# Nanobody design against a Streptomyces cupin domain-containing protein

Target sequence: MRDEPRPDEPWSVLEPWEAVGARLVVDEPAVKCWIEEVLPGESRPPHTHRHPWITVVLSGADGESRTPDGTLIAAGTAVEGTVRFNQPQLPFSHCMTNTSDRLLKLVAIELRTAPAAEEDGR

Starting nanobody, numbered sequentially: QVQLQESGGGLVQPGGSLRLSCAASGSTFSINLMGWYRQAPGKQRELVAAIRSDGSTDYADSVKGRFTISRDNAKNTVYLQMNSLKPEDTAVYYCTASGHSIFIPYWGQGTQVTVSS

This is the structural model for those sequences.
Amino acid sequence: MRDEPRPDEPWSVLEPWEAVGARLVVDEPAVKCWIEEVLPGESRPPHTHRHPWITVVLSGADGESRTPDGTLIAAGTAVEGTVRFNQPQLPFSHCMTNTSDRLLKLVAIELRTAPAAEEDGR
Amino acid sequence: QVQLQESGGGLVQPGGSLRLSCAASGSTFSINLMGWYRQAPGKQRELVAAIRSDGSTDYADSVKGRFTISRDNAKNTVYLQMNSLKPEDTAVYYCTASGHSIFIPYWGQGTQVTVSS
């Protein structure tokens, strides 16, 4: 998988980033933490979660979440102050779009106390 | 946390009808998107139908004209009326709901629908 998009390639069907977020602020063996901001009308690049994580909403917005192939999987409001533990079937890849006129700001806290999930057994 | 309880699955002959229901409970917040996904053995889970709180809907091409999604916002309940059922509709049907998180929907446990003579 590529770690980031090519300079002039759109975010469409690109391979998901392995980094969970854009700005890494805690990097420890047991935990990584990113701060993410998504401007009105913009999308977070597709990314892959290989570990359980916690989402904390610092600034709320309305939005949609899709798989990298474009399938809608969630829509609604990210409410300021929400703290949510996430453990879907891993690995899990998705892309978020801010559909509101407000800034979406959140923290992703990746819990790394277990081995990373792989797509297959190789 | 939100809990989703599906009902209405079962065994039906080709050409028959079923009505699925799913009630969301556990929180008083608004639910913006409710929907139905299905998974047949050996296949990936796929969207069947989704409905937003304003009543707008999306359907998979394979079910358009046969299935109708509706919701009761006061009860946080979504329904799937399935008409003209085909053997290809055989799957576990999962209810979904999202509203206070745009990241991962809540999922029900699933209800089996079997279309066979």
């Amino acid at each position: 998988m590529r770690d980031e998009p090519r300079p002039d390639e759109p975010w469409s069907v690109l391979e998901p980033w392995e980094a969970v977020g854009a700005r890494l602020v805690v990097d420890e063996p047991a935990v990584k933490c990113w701060i993410e901001e998504v401007l009105p009308g913009e999308s977070r690049p597709p990314h892959t979660h290989r570990h359980p994580w916690i989402t904390v909403v610092l600034s709320g917005a309305d939005g949609e979440s899709r798989t990298p192939d474009g399938t809608l999987i969630a829509a609604g409001t990210a409410v300021e102050g929400t703290v949510r533990f996430n453990q879907p079937q891993l690995p899990f890849s998705h892309c978020m779009t801010n559909t509101s006129d407000r800034l979406l700001k959140l923290v992703a806290i990746e819990l790394r106390t277990a081995p990373a999930a792989e797509e297959d057994g190789r | 946390q939100v809990q989703l309880q599906e009902s209405g699955g079962g065994l039906v002959q080709p050409g028959g009808s079923l009505r699925l229901s799913c009630a969301a409970s556990g929180s008083t917040f608004s639910i913006n998107l409710m929907g139905w996904y299905r998974q047949a053995p050996g296949k990936q889970r796929e969207l069947v139908a989704a409905i937003r709180s304003d009543g707008s809907t999306d359907y998979a091409d394979s079910v358009k004209g046969r299935f109708t999604i509706s919701r009761d916002n006061a009860k946080n309940t979504v329904y799937l009326q399935m008409n003209s059922l085909k053997p290809e509709d055989t799957a576990v049907y999962y209810c979904t709901a999202s509203g206070h998180s745009i990241f991962i929907p809540y999922w029900g446990q699933g209800t089996q629908v079997t279309v066979s003579s």

All structures and binding changes here were computed, not measured.

## CDR3 and the target's strands

The first trial was F103P+P105I. Binder Phe103 lay against target Met96 and made a backbone hydrogen bond to Ser65, while binder Pro105 rested on target Ile73 and Ala74. The pair was annotated as affinity-reducing in the prediction. No reliable pose emerged, perhaps because moving the proline reshaped the loop and cost it an aromatic ring.

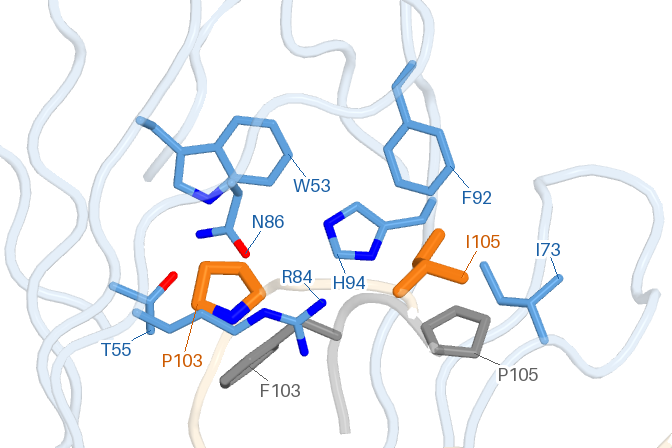
F103P+P105I laid onto the earlier pose near target Trp53, Ile73 and Phe92, with old side chains gray, new ones orange and target residues blue. Each close-up shows one of several predicted models, with close polar atoms joined by dashes; the text follows the consensus of the predictions, so the two can differ.

S98I replaced a binder serine that touched target Ala74 and hydrogen-bonded to the backbone of Ala75. Predicted engagement of the target waned, and the variant's position was uncertain. Isoleucine is bulkier and has no hydroxyl, so it probably could neither fit nor keep that bond.

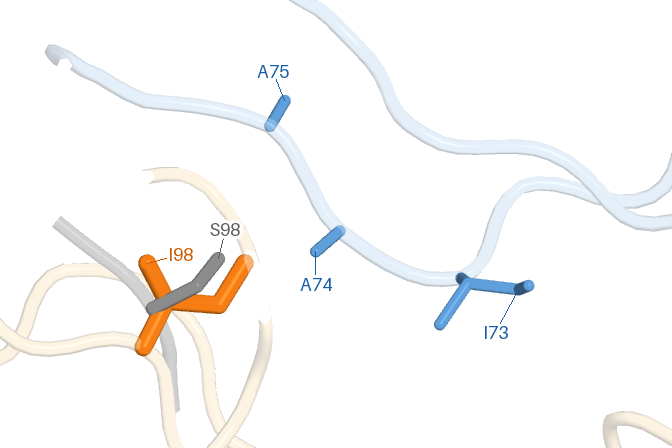
S98I beside target Ile73, Ala74 and Ala75.

Y106F removed the hydroxyl from a binder ring that lay on target Arg84. Predicted binding stayed put, and so did the incumbent. Phenylalanine made the same contact, suggesting that the hydroxyl added little.

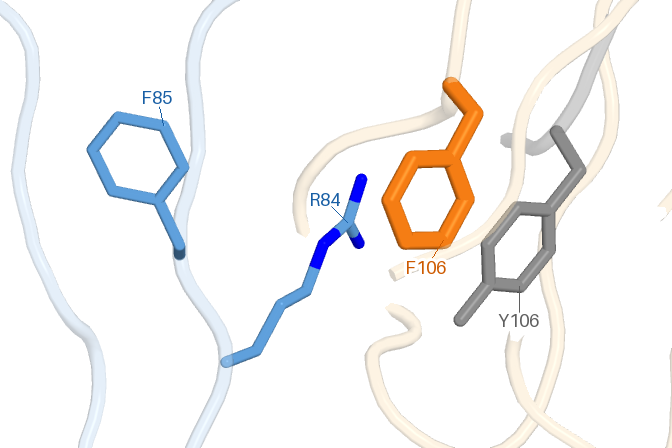
Y106F with target Arg84 and Phe85.

S98L+H100L changed the same serine along with binder His100, which leaned on target Val79. The modelled hold was looser than the incumbent's, with no dependable pose. Losing the serine's bond again could account for this, leaving the effect of Leu100 unknown.

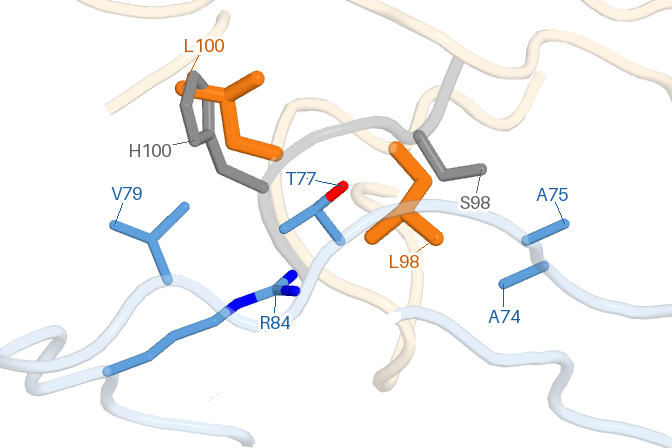
S98L+H100L near target Ala74, Ala75 and Val79.

## CDR2 and the middle of CDR3

R52V+I102H altered binder Arg52, which formed a salt bridge with target Glu64, and binder Ile102, which only grazed target Thr77 and Ala78. The prediction classed it as affinity-reducing and could not place it with confidence. Valine cannot form the salt bridge, a plausible cost, though the more polar histidine may have contributed.

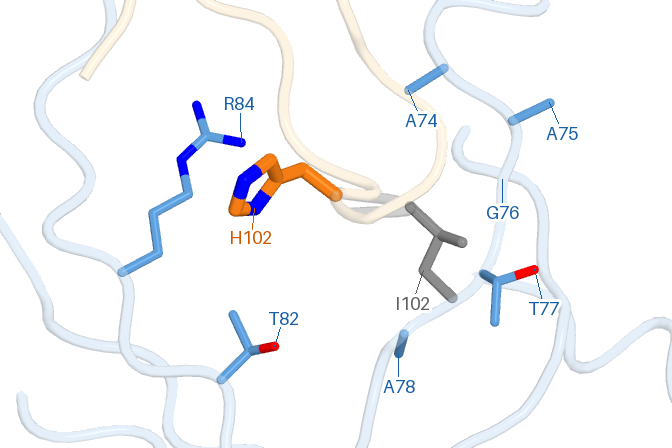
I102H near target Thr77, Ala78 and Arg84.

In D58E+S101G, binder Asp58 had no consistent partner, whereas Ser101 paired backbone to backbone with target Thr77 and touched Arg84. Predicted engagement intensified, and this became the incumbent. Glu58 just reached target Leu72, Gly101 made only light contacts, and binder Asn32 and Pro105 gained packing on target Ala75 and Phe92, respectively. Glycine may have let the loop settle differently, but the two changes were not separated.

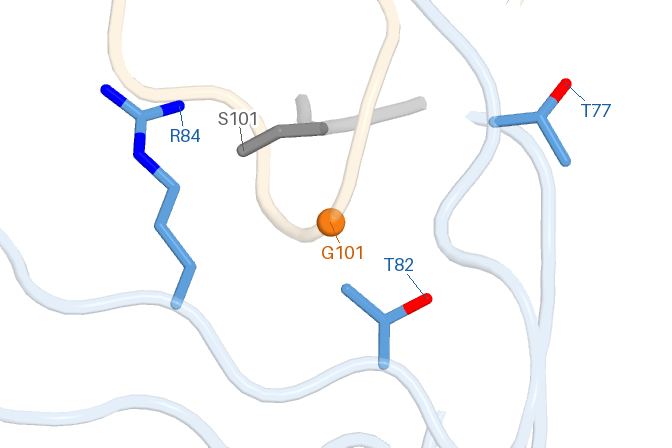
S101G with target Thr77, Thr82 and Arg84.

I102P changed a binder isoleucine that by then sat on target Thr55 and Arg84. Predicted binding went up, and the proline was carried forward. Its partners were the same, so contacts did not explain the gain. Proline restricts the backbone and may have favored the loop's bound shape.

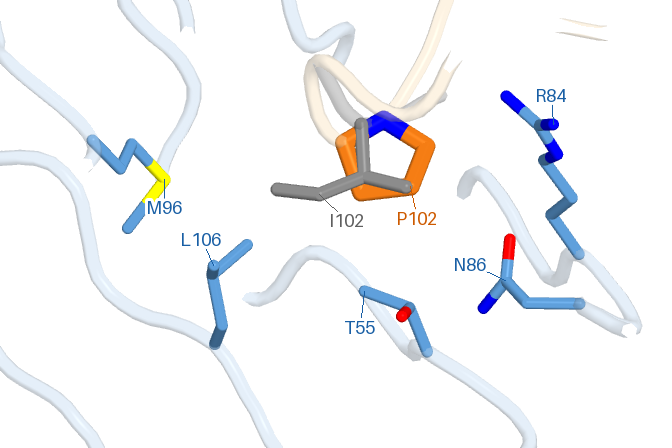
I102P near target Thr55, Arg84 and Met96.

## Along the target strand from Leu72 to Thr77

L33K+G99S changed binder Leu33, which covered target Leu72, Ile73 and Ala74, and binder Gly99, whose backbone bonded to those of target Ala75 and Thr77. The computed hold was far looser, and no credible pose was found. A charge on the nonpolar patch or a side chain crowding the backbone pairing could each have been responsible.

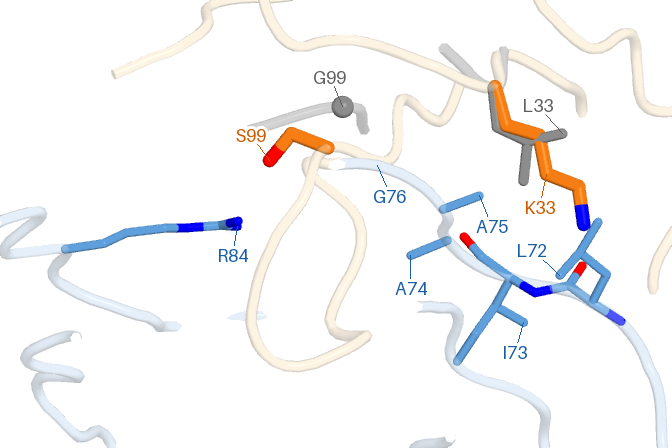
L33K+G99S laid onto the earlier pose beside target Leu72, Ile73, Ala74 and Ala75.

A50T enlarged a binder alanine that had no lasting contact with the target. It was predicted to be affinity-neutral and was not kept. The threonine found no steady partner either, which probably explains the lack of effect.

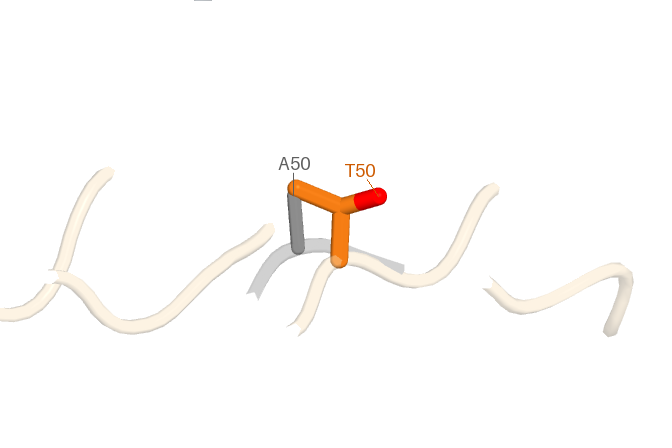
A50T, with no target residue close enough to be drawn.

## The two sides of CDR3

S98A+I104R removed the binder hydroxyl bonded to target Ala75 and replaced binder Ile104, which nestled against target Trp53, Arg84 and Phe92. Predicted engagement waned sharply, leaving the pose unresolved. Beyond the missing hydroxyl, the variant would have put a positive charge in a largely nonpolar site next to the target's own arginine.

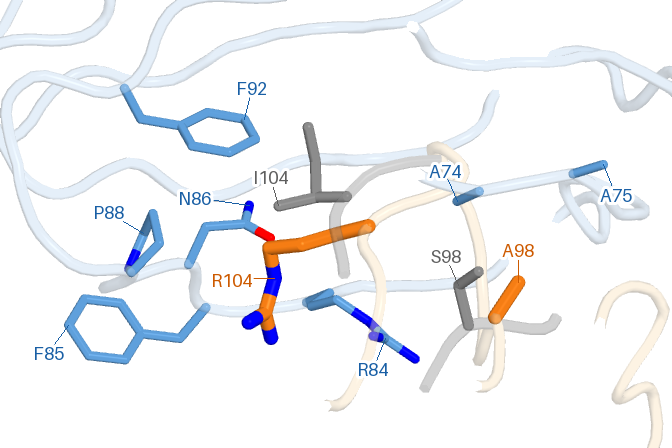
S98A+I104R near target Ala75, Arg84 and Phe92.

I104K+P105K changed that isoleucine and binder Pro105, which touched target Ile73, Ala74 and Phe92. Both also made backbone hydrogen bonds to target Arg84. Predicted binding went down steeply, again without a trustworthy pose. Lysines were probably costly to bury here and may have been repelled by that arginine.

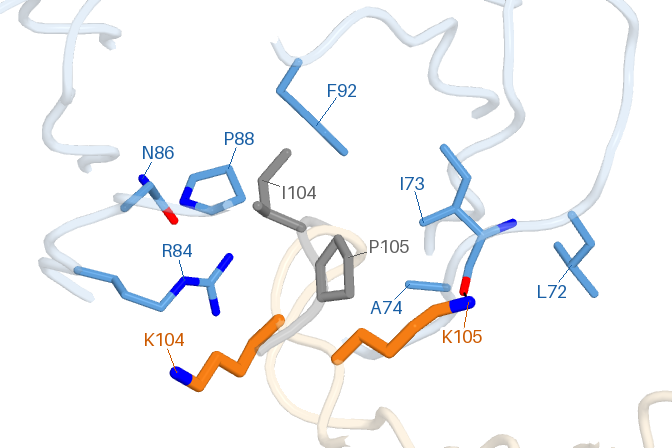
I104K+P105K with target Ile73, Arg84 and Phe92.

## The patch from Leu72 to Val79

L33V+A50T shortened the binder leucine lying over target Leu72 to Ala74 and revisited the uninvolved binder Ala50. The modelled hold was tighter, and both changes entered the incumbent. Val33 touched target Leu72, Ala74 and Ala75, while Thr50 now packed against Leu72 and Ile73 and hydrogen-bonded to the Leu72 backbone. Binder Glu58 also bonded to that backbone, and binder Tyr37 stopped doing so. Since A50T alone had been neutral, the smaller valine may have let the threonine approach, although L33V was never tried alone.

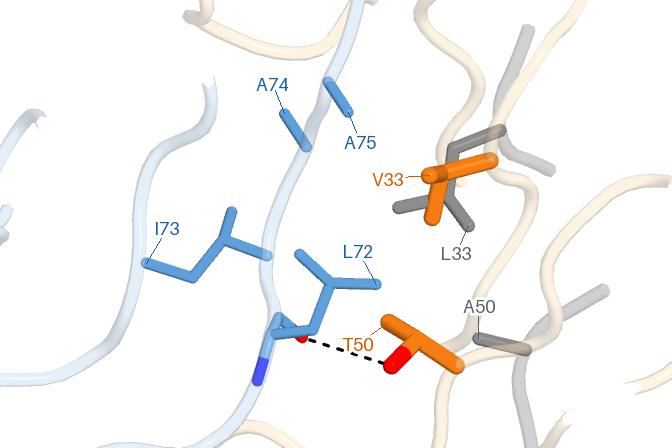
L33V+A50T beside target Leu72, Ile73, Ala74 and Ala75.

S98V+H100Q replaced the binder serine at target Ala74 and Ala75 and the binder histidine at target Val79. It was predicted to be strongly affinity-reducing, with no convincing placement. Valine, like isoleucine, offered branched bulk and no hydrogen bond at position 98. The glutamine's share could not be determined.

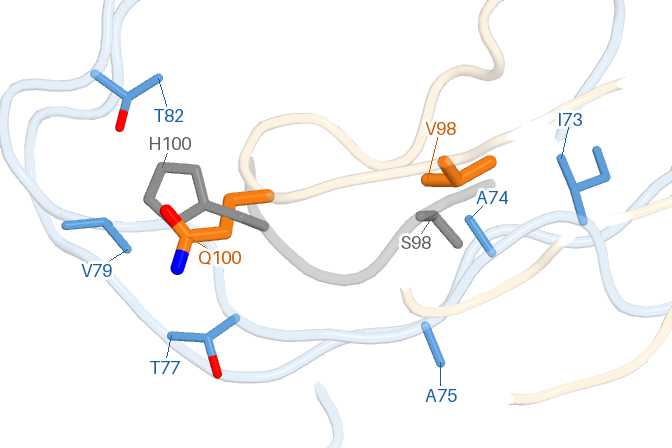
S98V+H100Q near target Ala74, Ala75 and Val79.

## The Trp53 pocket and the interface rim

N32E+I104M changed binder Asn32, on target Ala75, and binder Ile104, among target Trp53, Arg84 and Phe92. Predicted engagement intensified, making this the incumbent. Glu32 kept the asparagine's contact, while Met104 stayed on target Trp53 and Phe92 and reached Pro88. Binder Arg45 gained a backbone hydrogen bond to target Gln89, although binder His100, Phe103 and Pro105 each gave up some contact. A flexible, nonpolar methionine may have suited the pocket better, but Glu32 could share the credit.

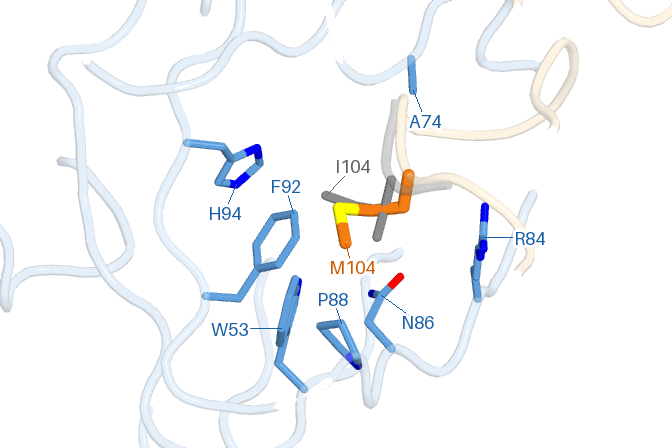
I104M among target Trp53, Arg84, Pro88 and Phe92.

T50A+H100N undid the binder threonine at target Leu72 and Ile73 and replaced a binder histidine that now only brushed target Val79 and nearby residues. Predicted binding went down. Ala50 lost the hydrogen bond, Asn100 remained peripheral, and binder Gln44 and Leu47 came away from target Pro91 and Thr67, respectively. The contacts suggested that losing the threonine was the main cost.

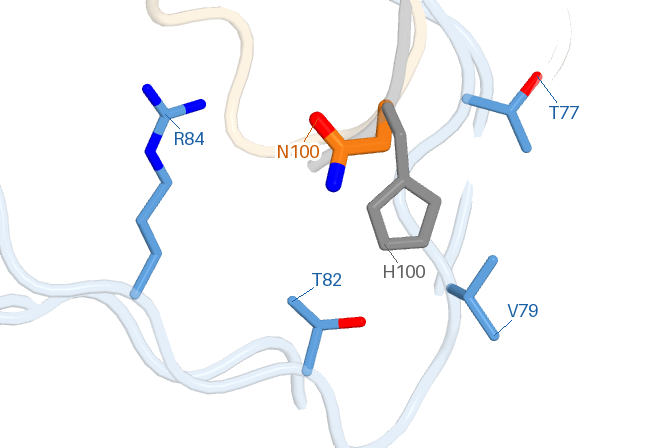
H100N near target Thr77, Val79, Thr82 and Arg84.

## CDR3 from base to tip

S98N put an amide in place of the binder hydroxyl bonded to target Ala75. The computed hold was looser than the incumbent's. Asparagine kept both that bond and the contact with target Ala74, but binder Gly99 and Gly101 lost their backbone pairing with the target strand at Ala75 and Thr77. The larger side chain probably nudged the loop away, so polarity alone seemed insufficient.

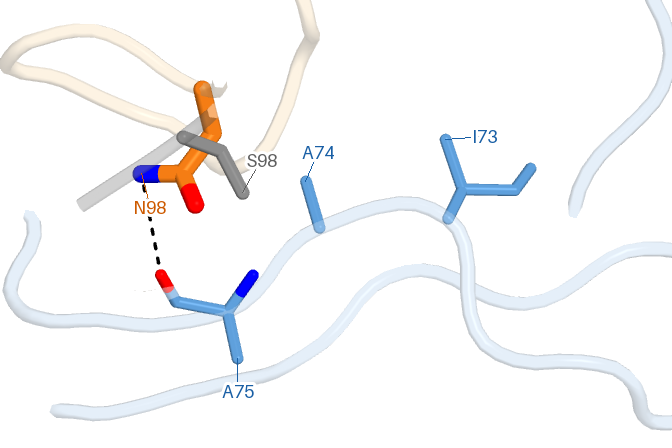
S98N beside target Ile73, Ala74 and Ala75.

S98G+G101L removed the same serine's side chain and added one at binder Gly101, whose backbone paired with target Thr77. The prediction marked it as strongly affinity-reducing. Gly98 scarcely met the target, and Leu101 packed against target Val57, Ala78 and Arg84 but lost the backbone bond. The new packing apparently could not make up for the lost hydrogen bonds.

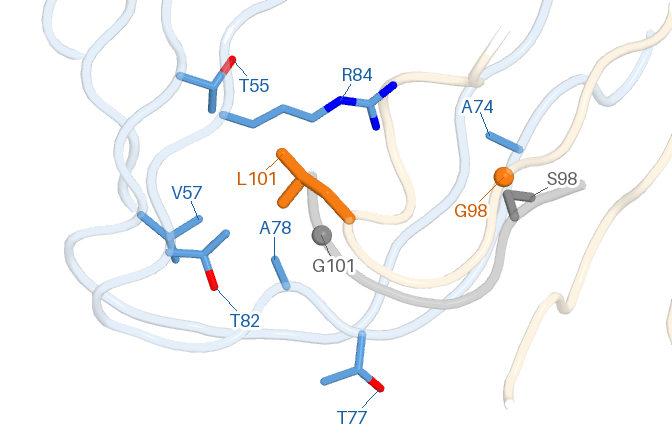
S98G+G101L with target Val57, Ala74, Thr77 and Arg84.

F103Y+M104N changed binder Phe103, enclosed by target Asp62 to Glu64, Gly76 to Ala78, Met96 and Leu104, and binder Met104, on target Trp53, Pro88 and Phe92. Predicted engagement waned. Tyr103 added a hydrogen bond to the backbone of target Ala61, and Asn104 bonded to target Asn86 but left Pro88 and Phe92. Binder framework contacts near target Gln89 also shifted. The new polar bonds probably did not repay the lost nonpolar packing.

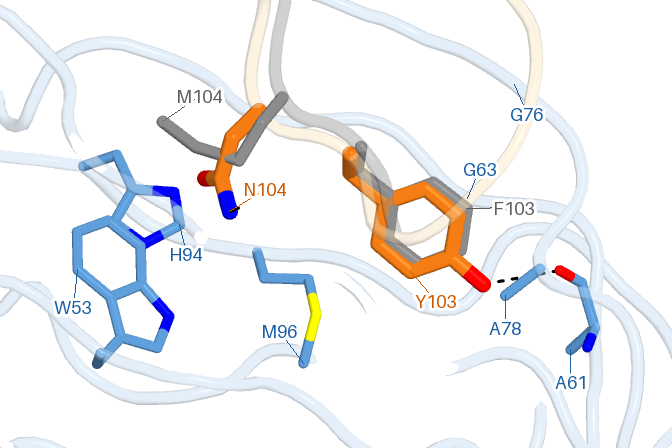
F103Y+M104N near target Trp53, Ala61, Gly63 and Met96.

T50S+P102A trimmed binder Thr50, on target Leu72 and Ile73, and binder Pro102, on target Thr55, Val57 and Arg84. Predicted binding went down. Ser50 kept the hydrogen bond but not the packing, and Ala102 made only glancing contacts. Both lost nonpolar surface, and the loop may also have become less rigid.

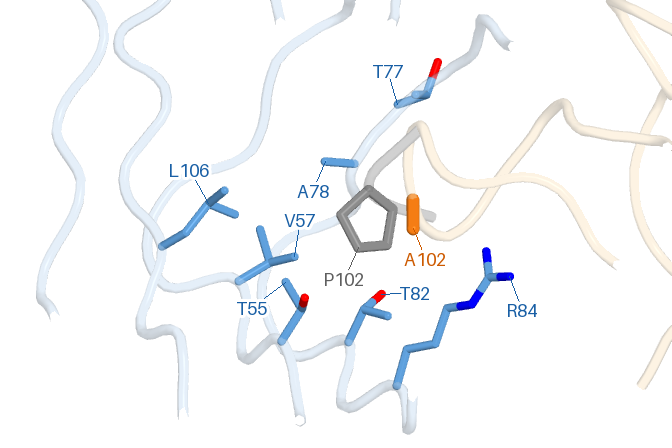
P102A near target Thr55, Val57 and Arg84.

## The whole interface

The best design carried N32E+L33V+A50T+D58E+S101G+I102P+I104M. It was predicted to bind far better than the starting nanobody, and its interface was modelled with confidence.

Final sequence: QVQLQESGGGLVQPGGSLRLSCAASGSTFSIEVMGWYRQAPGKQRELVATIRSDGSTEYADSVKGRFTISRDNAKNTVYLQMNSLKPEDTAVYYCTASGHGPFMPYWGQGTQVTVSS

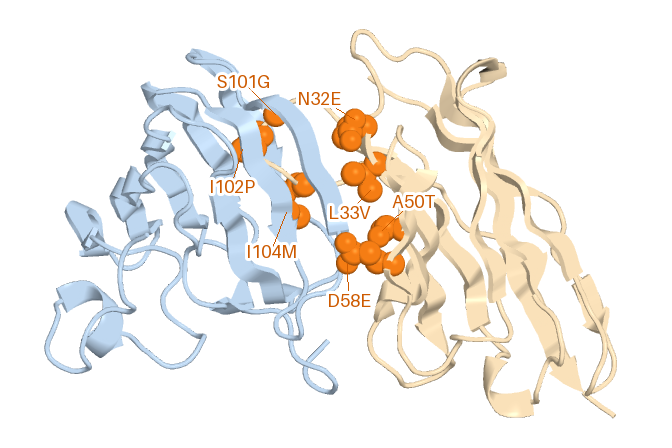
The final complex, with the target pale blue, the binder pale orange and side chains that differ from the start as orange spheres.

The predictions favored a CDR3 that lay close along the target strand from Ala74 to Thr77. Binder position 98 needed to be small and able to hydrogen-bond, and every variant that replaced its serine fared worse. Glycines at binder positions 99 and 101 suited the backbone pairing, and proline suited 102. Phe103 and Met104 supplied nonpolar bulk near target Met96 and Trp53, respectively, with binder Pro105 on target Ile73 and Ala74. Either aromatic ring tried at binder position 106 served against target Arg84.

Around target Leu72, the predictions favored binder Val33 together with Thr50, which offered both a methyl and a hydroxyl. Binder Arg52 and Glu58 formed salt bridges with target Glu64 and Arg66, respectively, while the binder framework met the target loop from Pro88 to Pro91.

The changes to avoid were extra bulk or a lost hydroxyl at binder position 98 and, on the less certain evidence of paired changes, positive charge at 33, 104 or 105, a polar residue at 104, and loss of Arg52 or the CDR3 glycines. Added contacts did not improve predicted binding when they came at the expense of backbone pairing or nonpolar packing.